Student: The target is an anti-sigma factor antagonist from Eubacteriales.

Target sequence: MLELQTIVKGTDRMIELIGELDIATVDKFKTSVEEARQGATALILNMEKLSFVDSTGVGGLLNVIKSLKNDNIDVKIRNLSAEVYEVFDLLGLPMLLGREVFEQRE

Starting nanobody: EVQLVESGGGLVQAGESLRLSCAASGSISSAQFLGWYRQPPGKQREGVAAITSDGRLYYAESVKGRFAISKANAKNTVYLQMNSLRPEDTAVYYCKVYIGSRVYWGQGTQVTVSS

Backbone model:
């Protein structure tokens, strides 16, 4: 299950991801980002409450972030737990996206 | 504080199997992440397989279906079963453990797969 909450401030967006990003939820995530990106110059994915990802969820995240960057939207991932970061690292996400996408975590 | 020693590497022919072991000097039962990485000749180190604290398994696409990660908490050991080996699997294999807010790496074991 994935719950998404979007906060809009001018051209800034923050999407809070709550729960699991996986094969069952990745389409809901993509739809929420597509709605939130309208009119945005910056988008923050707050992953404080993201508890799990699978490889399909990581793939969907990769595609979404690359699409946002292609449209010159500044995208950041914030508050990612160390355990979930290690999964991202195993799957190569920081290398593919650039480490600058990841705030507050090394 | 935790030391990791890999073993089980060697020279094998394509299509053969190897089993790698990573022995930890302390308990791994509370580790948040247990994983295998590899560094092919002249390339950056890359992820291979992992177990997270909830027991879920992760694999790089290039090894899915051929490699299997497992652990034996009672022996403080992480394993990597490597089947249907290919020359491109040639690399130094490292285990990685994230526990107690720290990352630990082993020194690596060489796997060489000849055609």
């Amino acid at each position: 299950m994935l719950e998404l909450q979007t906060i809009v401030k001018g051209t800034d967006r923050m999407i809070e991801l709550i729960g699991e990003l996986d094969i069952a939820t990745v389409d809901k995530f993509k739809t929420s980002v597509e709605e939130a990106r309208q009119g945005a110059t910056a988008l923050i994915l707050n992953m404080e409450k993201l508890s799990f990802v699978d490889s399909t969820g990581v793939g969907g995240l990769l595609n979404v972030i690359k699409s946002l960057k292609n449209d010159n939207i500044d995208v950041k991932i914030r508050n990612l737990s160390a355990e979930v970061y290690e999964v991202f690292d195993l799957l190569g996400l920081p290398m593919l996206l650039g480490r600058e996408v990841f705030e507050q975590r090394e | 504080e935790v030391q990791l020693v890999e073993s089980g590497g060697g020279l094998v022919q394509a299509g053969e199997s190897l089993r790698l072991s990573c022995a930890a000097s302390g308990s791994i039962s509370s580790a948040q992440f247990l994983g295998w990485y590899r560094q092919p000749p002249g390339k950056q180190r890359e992820g291979v397989a992992a177990i997270t604290s909830d027991g879920r398994l992760y694999y790089a696409e290039s090894v899915k279906g051929r490699f299997a990660i497992s652990k034996a908490n009672a022996k403080n050991t992480v394993y990597l079963q490597m089947n249907s080996l290919r020359p491109e699997d040639t690399a130094v294999y490292y285990c990685k453990v994230y526990i107690g807010s720290r990352v630990y790496w082993g020194q690596g074991t060489q796997v060489t797969v000849s055609s």

Tutor: None of these binders has been made or tested, so every structure and binding effect is a prediction.

Student: What does the binder mutation T52H do?

Tutor: Thr52, in CDR2, rests against the target's Glu83. Replacing it with histidine is predicted to impair binding. His52 hydrogen-bonds to Glu83, but the binder's Ser53 loses its backbone hydrogen bond to that glutamate, which may be a poor trade.

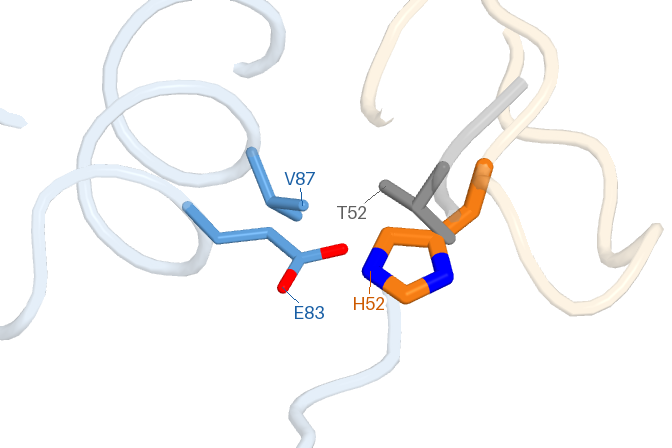
T52H near target Glu83 and Val87, with the old side chain gray, the new one orange and target residues blue. Throughout, dashed lines are the polar contacts of just the one model drawn; the description keeps to bonds found in a majority of the models.

Student: What about F33H/T52Y/Y98L, again on the starting design?

Tutor: Phe33 in CDR1 contacts target Glu86 and Leu90, Thr52 meets Glu83, and Tyr98 in CDR3 meets Ala82. This variant scores far below the start. It has no reliably modelled pose, and the three effects cannot be separated.

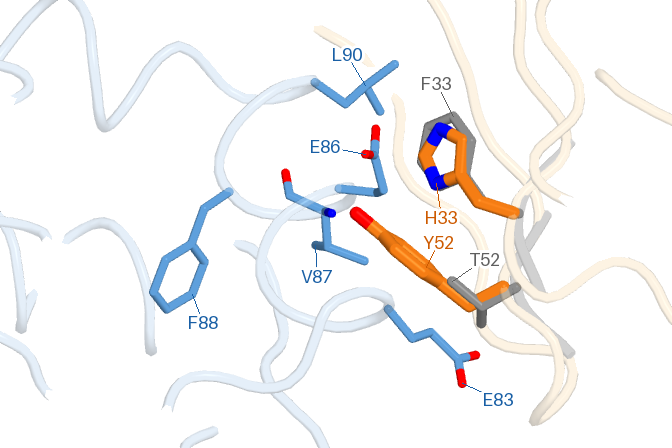
F33H and T52Y overlaid on the earlier pose, near target Glu83, Glu86 and Leu90.

Student: And Y58L/S101G?

Tutor: Tyr58 in CDR2 touches target Phe52 and Val87 and hydrogen-bonds to the Val53 backbone, while Ser101 in CDR3 has no stable contact. Predicted affinity is higher, making this the best design so far. Leu58 gives up the hydrogen bond, keeps both hydrophobic partners and adds target Asp54; Gly101 has no stable partner either. The binder's Phe33, Gln44 and Lys64 gain contacts with target Val87, Met95 and Ser55, respectively. A smaller hydrophobic residue may let the surfaces settle closer, though neither mutation is isolated.

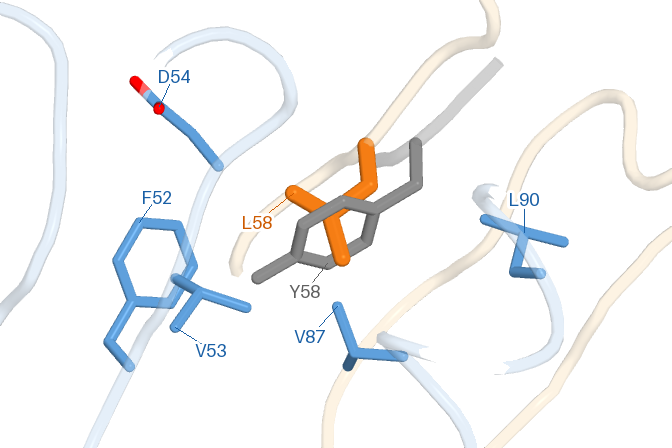
Y58L beside target Phe52, Val53, Asp54 and Val87.

Student: With both carried forward, what does L58K/K96T do?

Tutor: Leu58 lies on that Phe52 and Val87 patch, and Lys96 in CDR3 forms salt bridges with target Glu86 and Asp89. The pair is predicted to be very harmful, leaving no dependable pose. Putting a charge on a hydrophobic patch could be costly, as could removing one from between two acids.

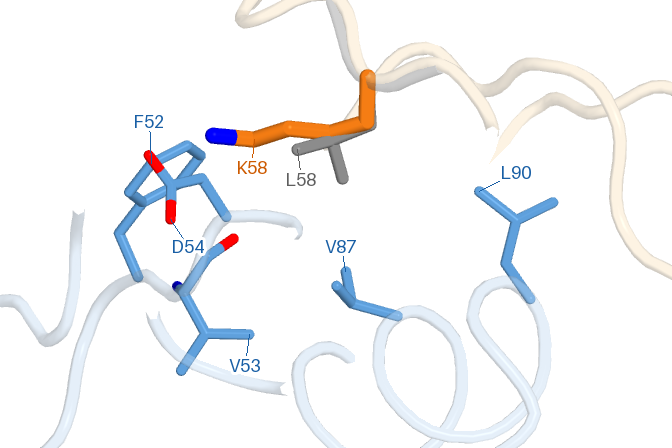
L58K overlaid on the earlier pose, near target Phe52, Asp54 and Val87.

Student: How about S53G/L58T?

Tutor: Ser53 in CDR2 holds target Glu83 through backbone and side-chain hydrogen bonds, and Leu58 covers the same hydrophobic patch. Predicted affinity is much lower, and the binder's placement is uncertain. Glycine removes a hydroxyl and may loosen the loop, while threonine is more polar than leucine. Either could matter.

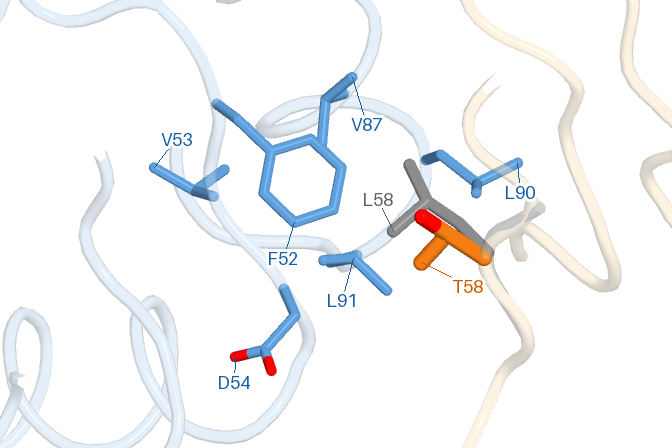
L58T overlaid on the earlier pose, near target Phe52, Val87 and Leu91.

Student: What happens with R56T?

Tutor: Arg56 in CDR2 forms a salt bridge with target Glu20 and leans on target Phe52. The variant scores far below the best design so far, with no trustworthy pose. Threonine is uncharged and probably too short to replace either interaction.

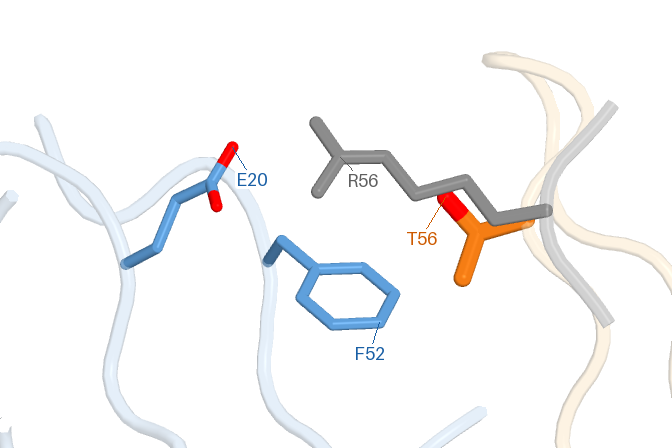
R56T overlaid on the earlier pose, near target Glu20 and Phe52.

Student: And F33Y/S53T/Y59R?

Tutor: Phe33 sits against target Glu86, Val87 and Leu90, Ser53 bonds to Glu83, and Tyr59 in CDR2 only grazes target Ser55 and Leu91. Together the mutations are predicted to impair binding severely. No clear pose emerges to show which is responsible.

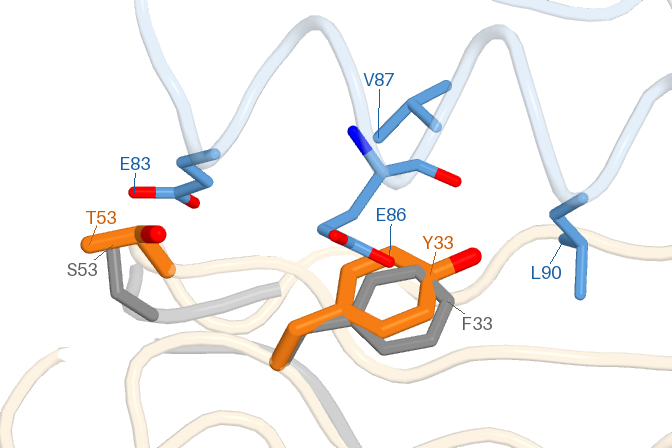
F33Y and S53T overlaid on the earlier pose, near target Glu83, Glu86 and Leu90.

Student: What does R56K do?

Tutor: It keeps the positive charge that Arg56 presents beside target Glu20 and Phe52. Predicted affinity is lower. Lysine retains both the salt bridge and the packing, so the contacts don't explain the drop.

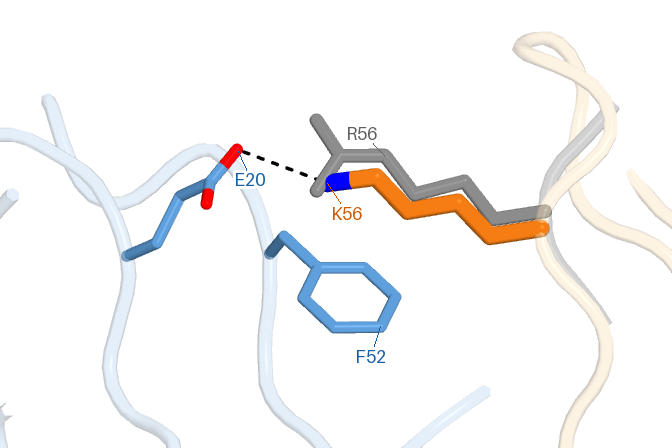
R56K beside target Glu20 and Phe52.

Student: And F33Y by itself?

Tutor: This adds a hydroxyl to the ring lying against target Glu86, Val87 and Leu90. That alone is predicted to be very harmful, and the binder cannot be placed reliably. The site may have neither room nor a suitable partner for a polar group.

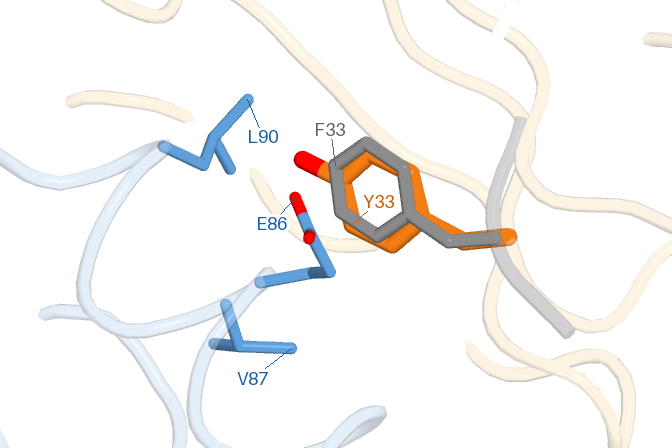
F33Y beside target Glu86, Val87 and Leu90.

Student: How does T52N/R56Q fare?

Tutor: Thr52 now only brushes target Glu83 and Val87, while Arg56 still engages target Glu20 and Phe52. The variant scores far below the best design so far and has no convincing pose. Glutamine cannot form a salt bridge, which fits the R56T result, but Asn52 may contribute too.

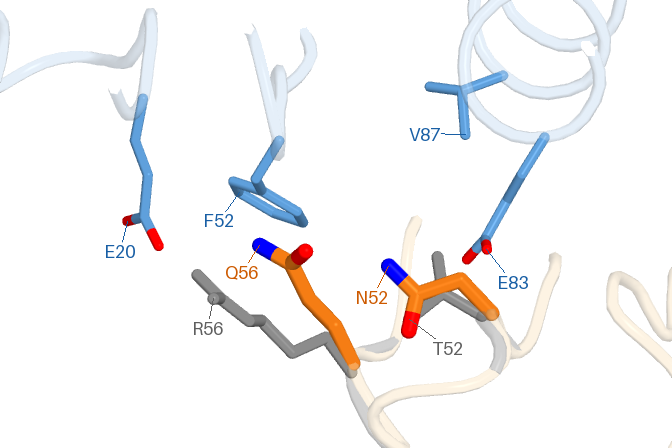
R56Q and T52N overlaid on the earlier pose, near target Glu20, Phe52 and Glu83.

Student: What about T52Y/L58V/Y98L?

Tutor: Thr52 makes those same faint contacts, Leu58 touches target Phe52, Asp54 and Val87, and Tyr98 touches target Ala82 and Glu86. The combination is predicted to improve binding and becomes the best design so far. Tyr52 spreads over target Phe52, Glu83 and Val87 and hydrogen-bonds to the Val53 backbone. Val58 keeps leucine's partners and adds target Leu91, while Leu98 retains only Ala82. Elsewhere, the binder's Glu61 bonds to target Ser55, and its Gln44 and Ala50 lose their packing. Tyrosine plausibly fills space that threonine leaves open, with valine fitting alongside, but the credit belongs to the set.

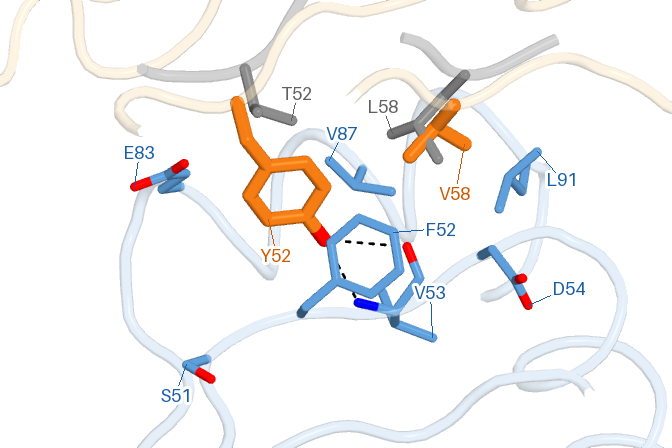
L58V and T52Y among target Phe52, Val53, Glu83, Val87 and Leu91.

Student: Building on those three, what does F33H do?

Tutor: Phe33 still rests on target Glu86, Val87 and Leu90. With histidine, predicted affinity is far lower. The binder adopts a different pose, in which His33 touches target Leu91 and hydrogen-bonds to its backbone. As with tyrosine, a more polar ring seems unable to stand in for phenylalanine.

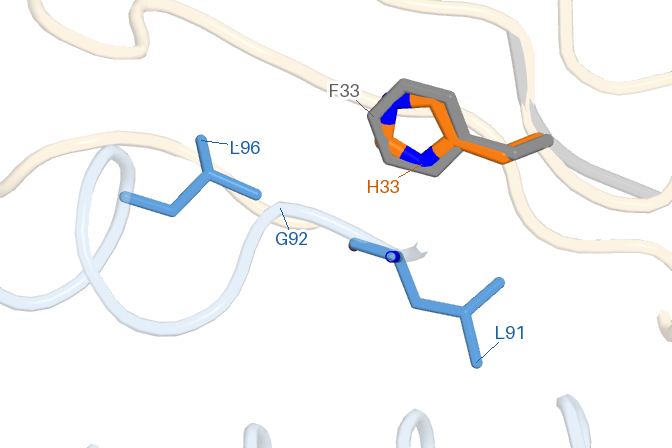
F33H with the old binder overlaid on the new pose, near target Leu91, Gly92 and Leu96.

Student: And F33R/S53G/L57Y?

Tutor: Phe33 has those same partners, Ser53 bonds to target Glu83, and Leu57 in CDR2 just skims target Phe52. This is predicted to impair binding greatly, and the pose is unresolved. Losing Phe33 might suffice, given the single mutations there, though the other changes could add to it.

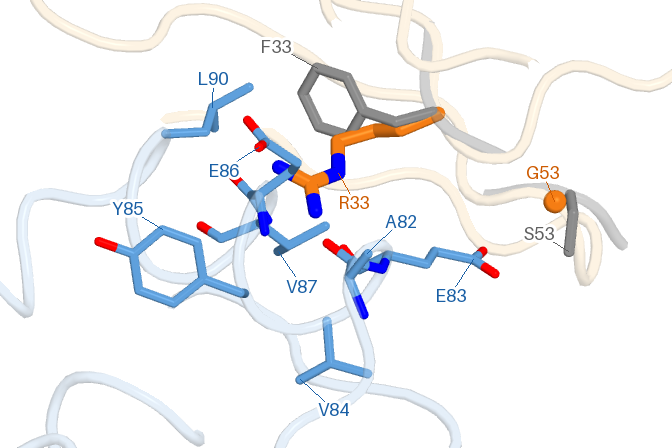
F33R and S53G overlaid on the earlier pose, near target Glu83, Glu86, Val87 and Leu90.

Student: What comes of S53I/V58L?

Tutor: Ser53 bonds to target Glu83, and Val58 contacts target Phe52, Asp54, Val87 and Leu91. The variant scores far below the best design so far. Ile53 makes no lasting contact, and Leu58 touches target Val87 and Leu90. The binder's Ala50 and Leu98 gain packing, but its Glu61 and Lys64 both release target Ser55. Since leucine is tolerated at 58 earlier, the lost Ser53 bonds are a likely cause, although leucine might also fit less well alongside Tyr52.

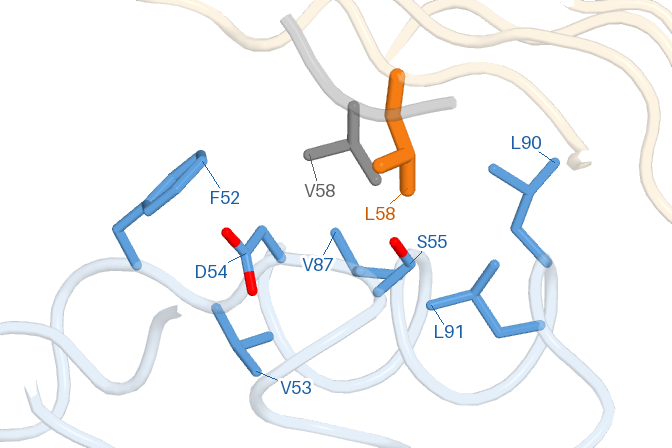
V58L among target Phe52, Ser55, Val87, Leu90 and Leu91.

Student: How about D54S?

Tutor: The binder's Asp54, in CDR2, has no consistent target contact. Serine is predicted to be helpful, giving a new best design so far. Ser54 lightly touches target Glu83, and the binder's Ala50 regains target Leu90. Asp54 lies near Glu83 in the starting design, so relief of charge repulsion is a plausible reason.

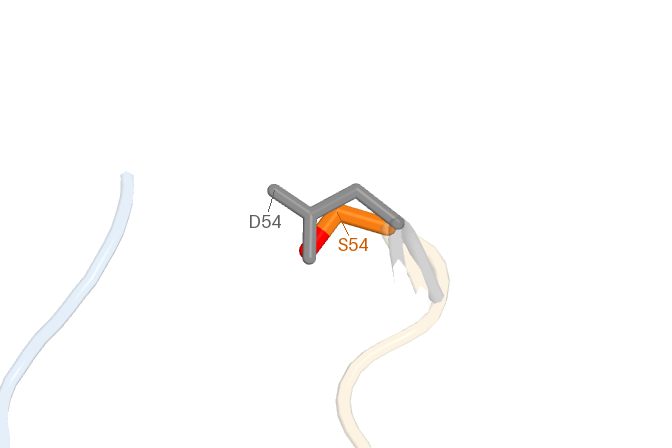
D54S, with no target residue close enough to be drawn.

Student: Keeping Ser54, what does Q32N/Y52A do?

Tutor: Gln32 in CDR1 scarcely reaches target Glu83, while Tyr52 contacts target Phe52, Glu83, Val87 and the Val53 backbone. Predicted affinity is lower. Asn32 settles against Glu83, but Ala52 keeps only Phe52. Other contacts shift, including a new salt bridge from the binder's Arg56 to target Asp22. The gains probably fail to make up for tyrosine's packing, though Asn32 could share the blame.

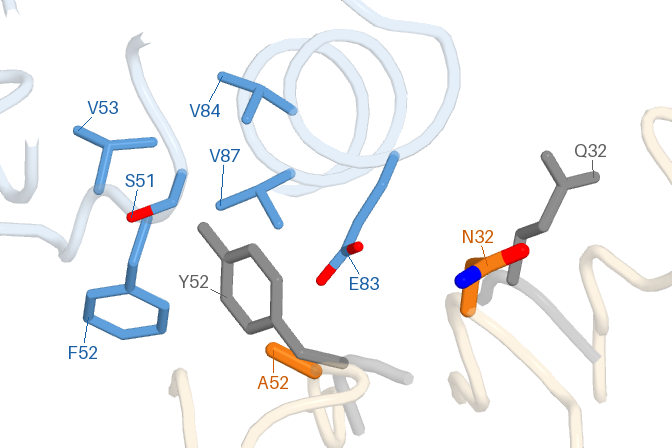
Y52A and Q32N near target Phe52, Val53, Glu83 and Val87.

Student: And S54E/R56K/K96M?

Tutor: Ser54 grazes target Glu83, Arg56 engages target Glu20 and Phe52, and Lys96 pairs with target Glu86 and Asp89. The trio is predicted to be very harmful, with no credible pose. Adding a negative charge and removing a positive one likely suits this acidic surface poorly.

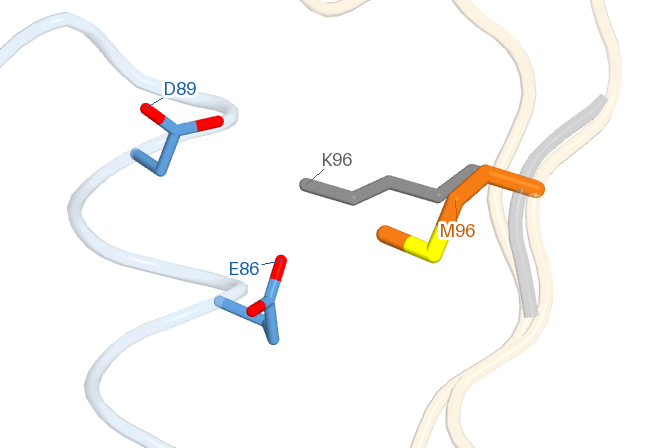
K96M overlaid on the earlier pose, near target Glu86 and Asp89.

Student: What about Y52V/R56K?

Tutor: Tyr52 spans target Phe52, Val53, Glu83 and Val87, and Arg56 meets target Glu20 and Phe52. The pair is predicted to be harmless, scoring about level, and the best design so far stays unchanged. Val52 keeps Phe52 and Glu83, Lys56 keeps arginine's contacts, and Val58 trades target Asp54 for Leu90. Tyrosine's hydrogen bond thus seems dispensable here. The contacts don't explain why lysine is tolerated now but not earlier.

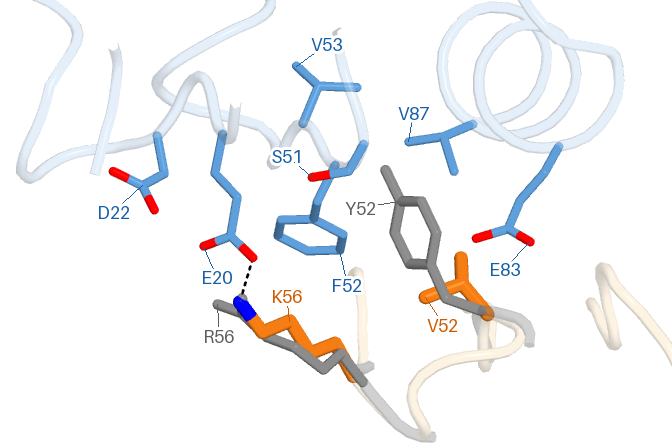
Y52V and R56K near target Glu20, Phe52, Glu83 and Val87.

Student: Which design is best overall?

Tutor: The one carrying T52Y/D54S/Y58V/Y98L/S101G relative to the start, with far higher predicted affinity and a confidently modelled interface.

Final sequence: EVQLVESGGGLVQAGESLRLSCAASGSISSAQFLGWYRQPPGKQREGVAAIYSSGRLVYAESVKGRFAISKANAKNTVYLQMNSLRPEDTAVYYCKVLIGGRVYWGQGTQVTVSS

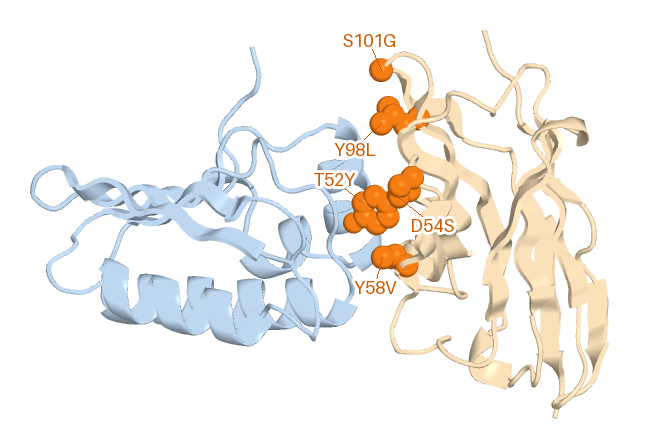
The whole final complex, with the target pale blue, the binder pale orange and side chains that differ from the start as orange spheres.

Student: So what does this target want from a binder?

Tutor: The predictions favor hydrophobic cover for target Phe52, Val87, Leu90 and Leu91. On the binder, that means phenylalanine at 33, a compact hydrophobic residue such as valine at 58, and tyrosine at 52, or valine there when paired with Lys56.

For the surrounding acids, they favor positive charges and hydrogen-bond donors: the binder's Arg56 for Glu20, its Lys96 for Glu86 and Asp89, and its Ser53 for Glu83, with a neutral serine at 54. Positions 53 and 96 change only alongside others, so their importance is less certain. The modelled framework takes part too, with Tyr37 bonding to target Asp89, Tyr37 and Gly47 to the Leu90 backbone, and Glu61 and Lys64 to target Ser55.

The predictions argue against polar replacements at binder positions 33 and 58, an acid at 54, giving up the Ser53 hydrogen bonds, and removing the positive charge at 56 or 96.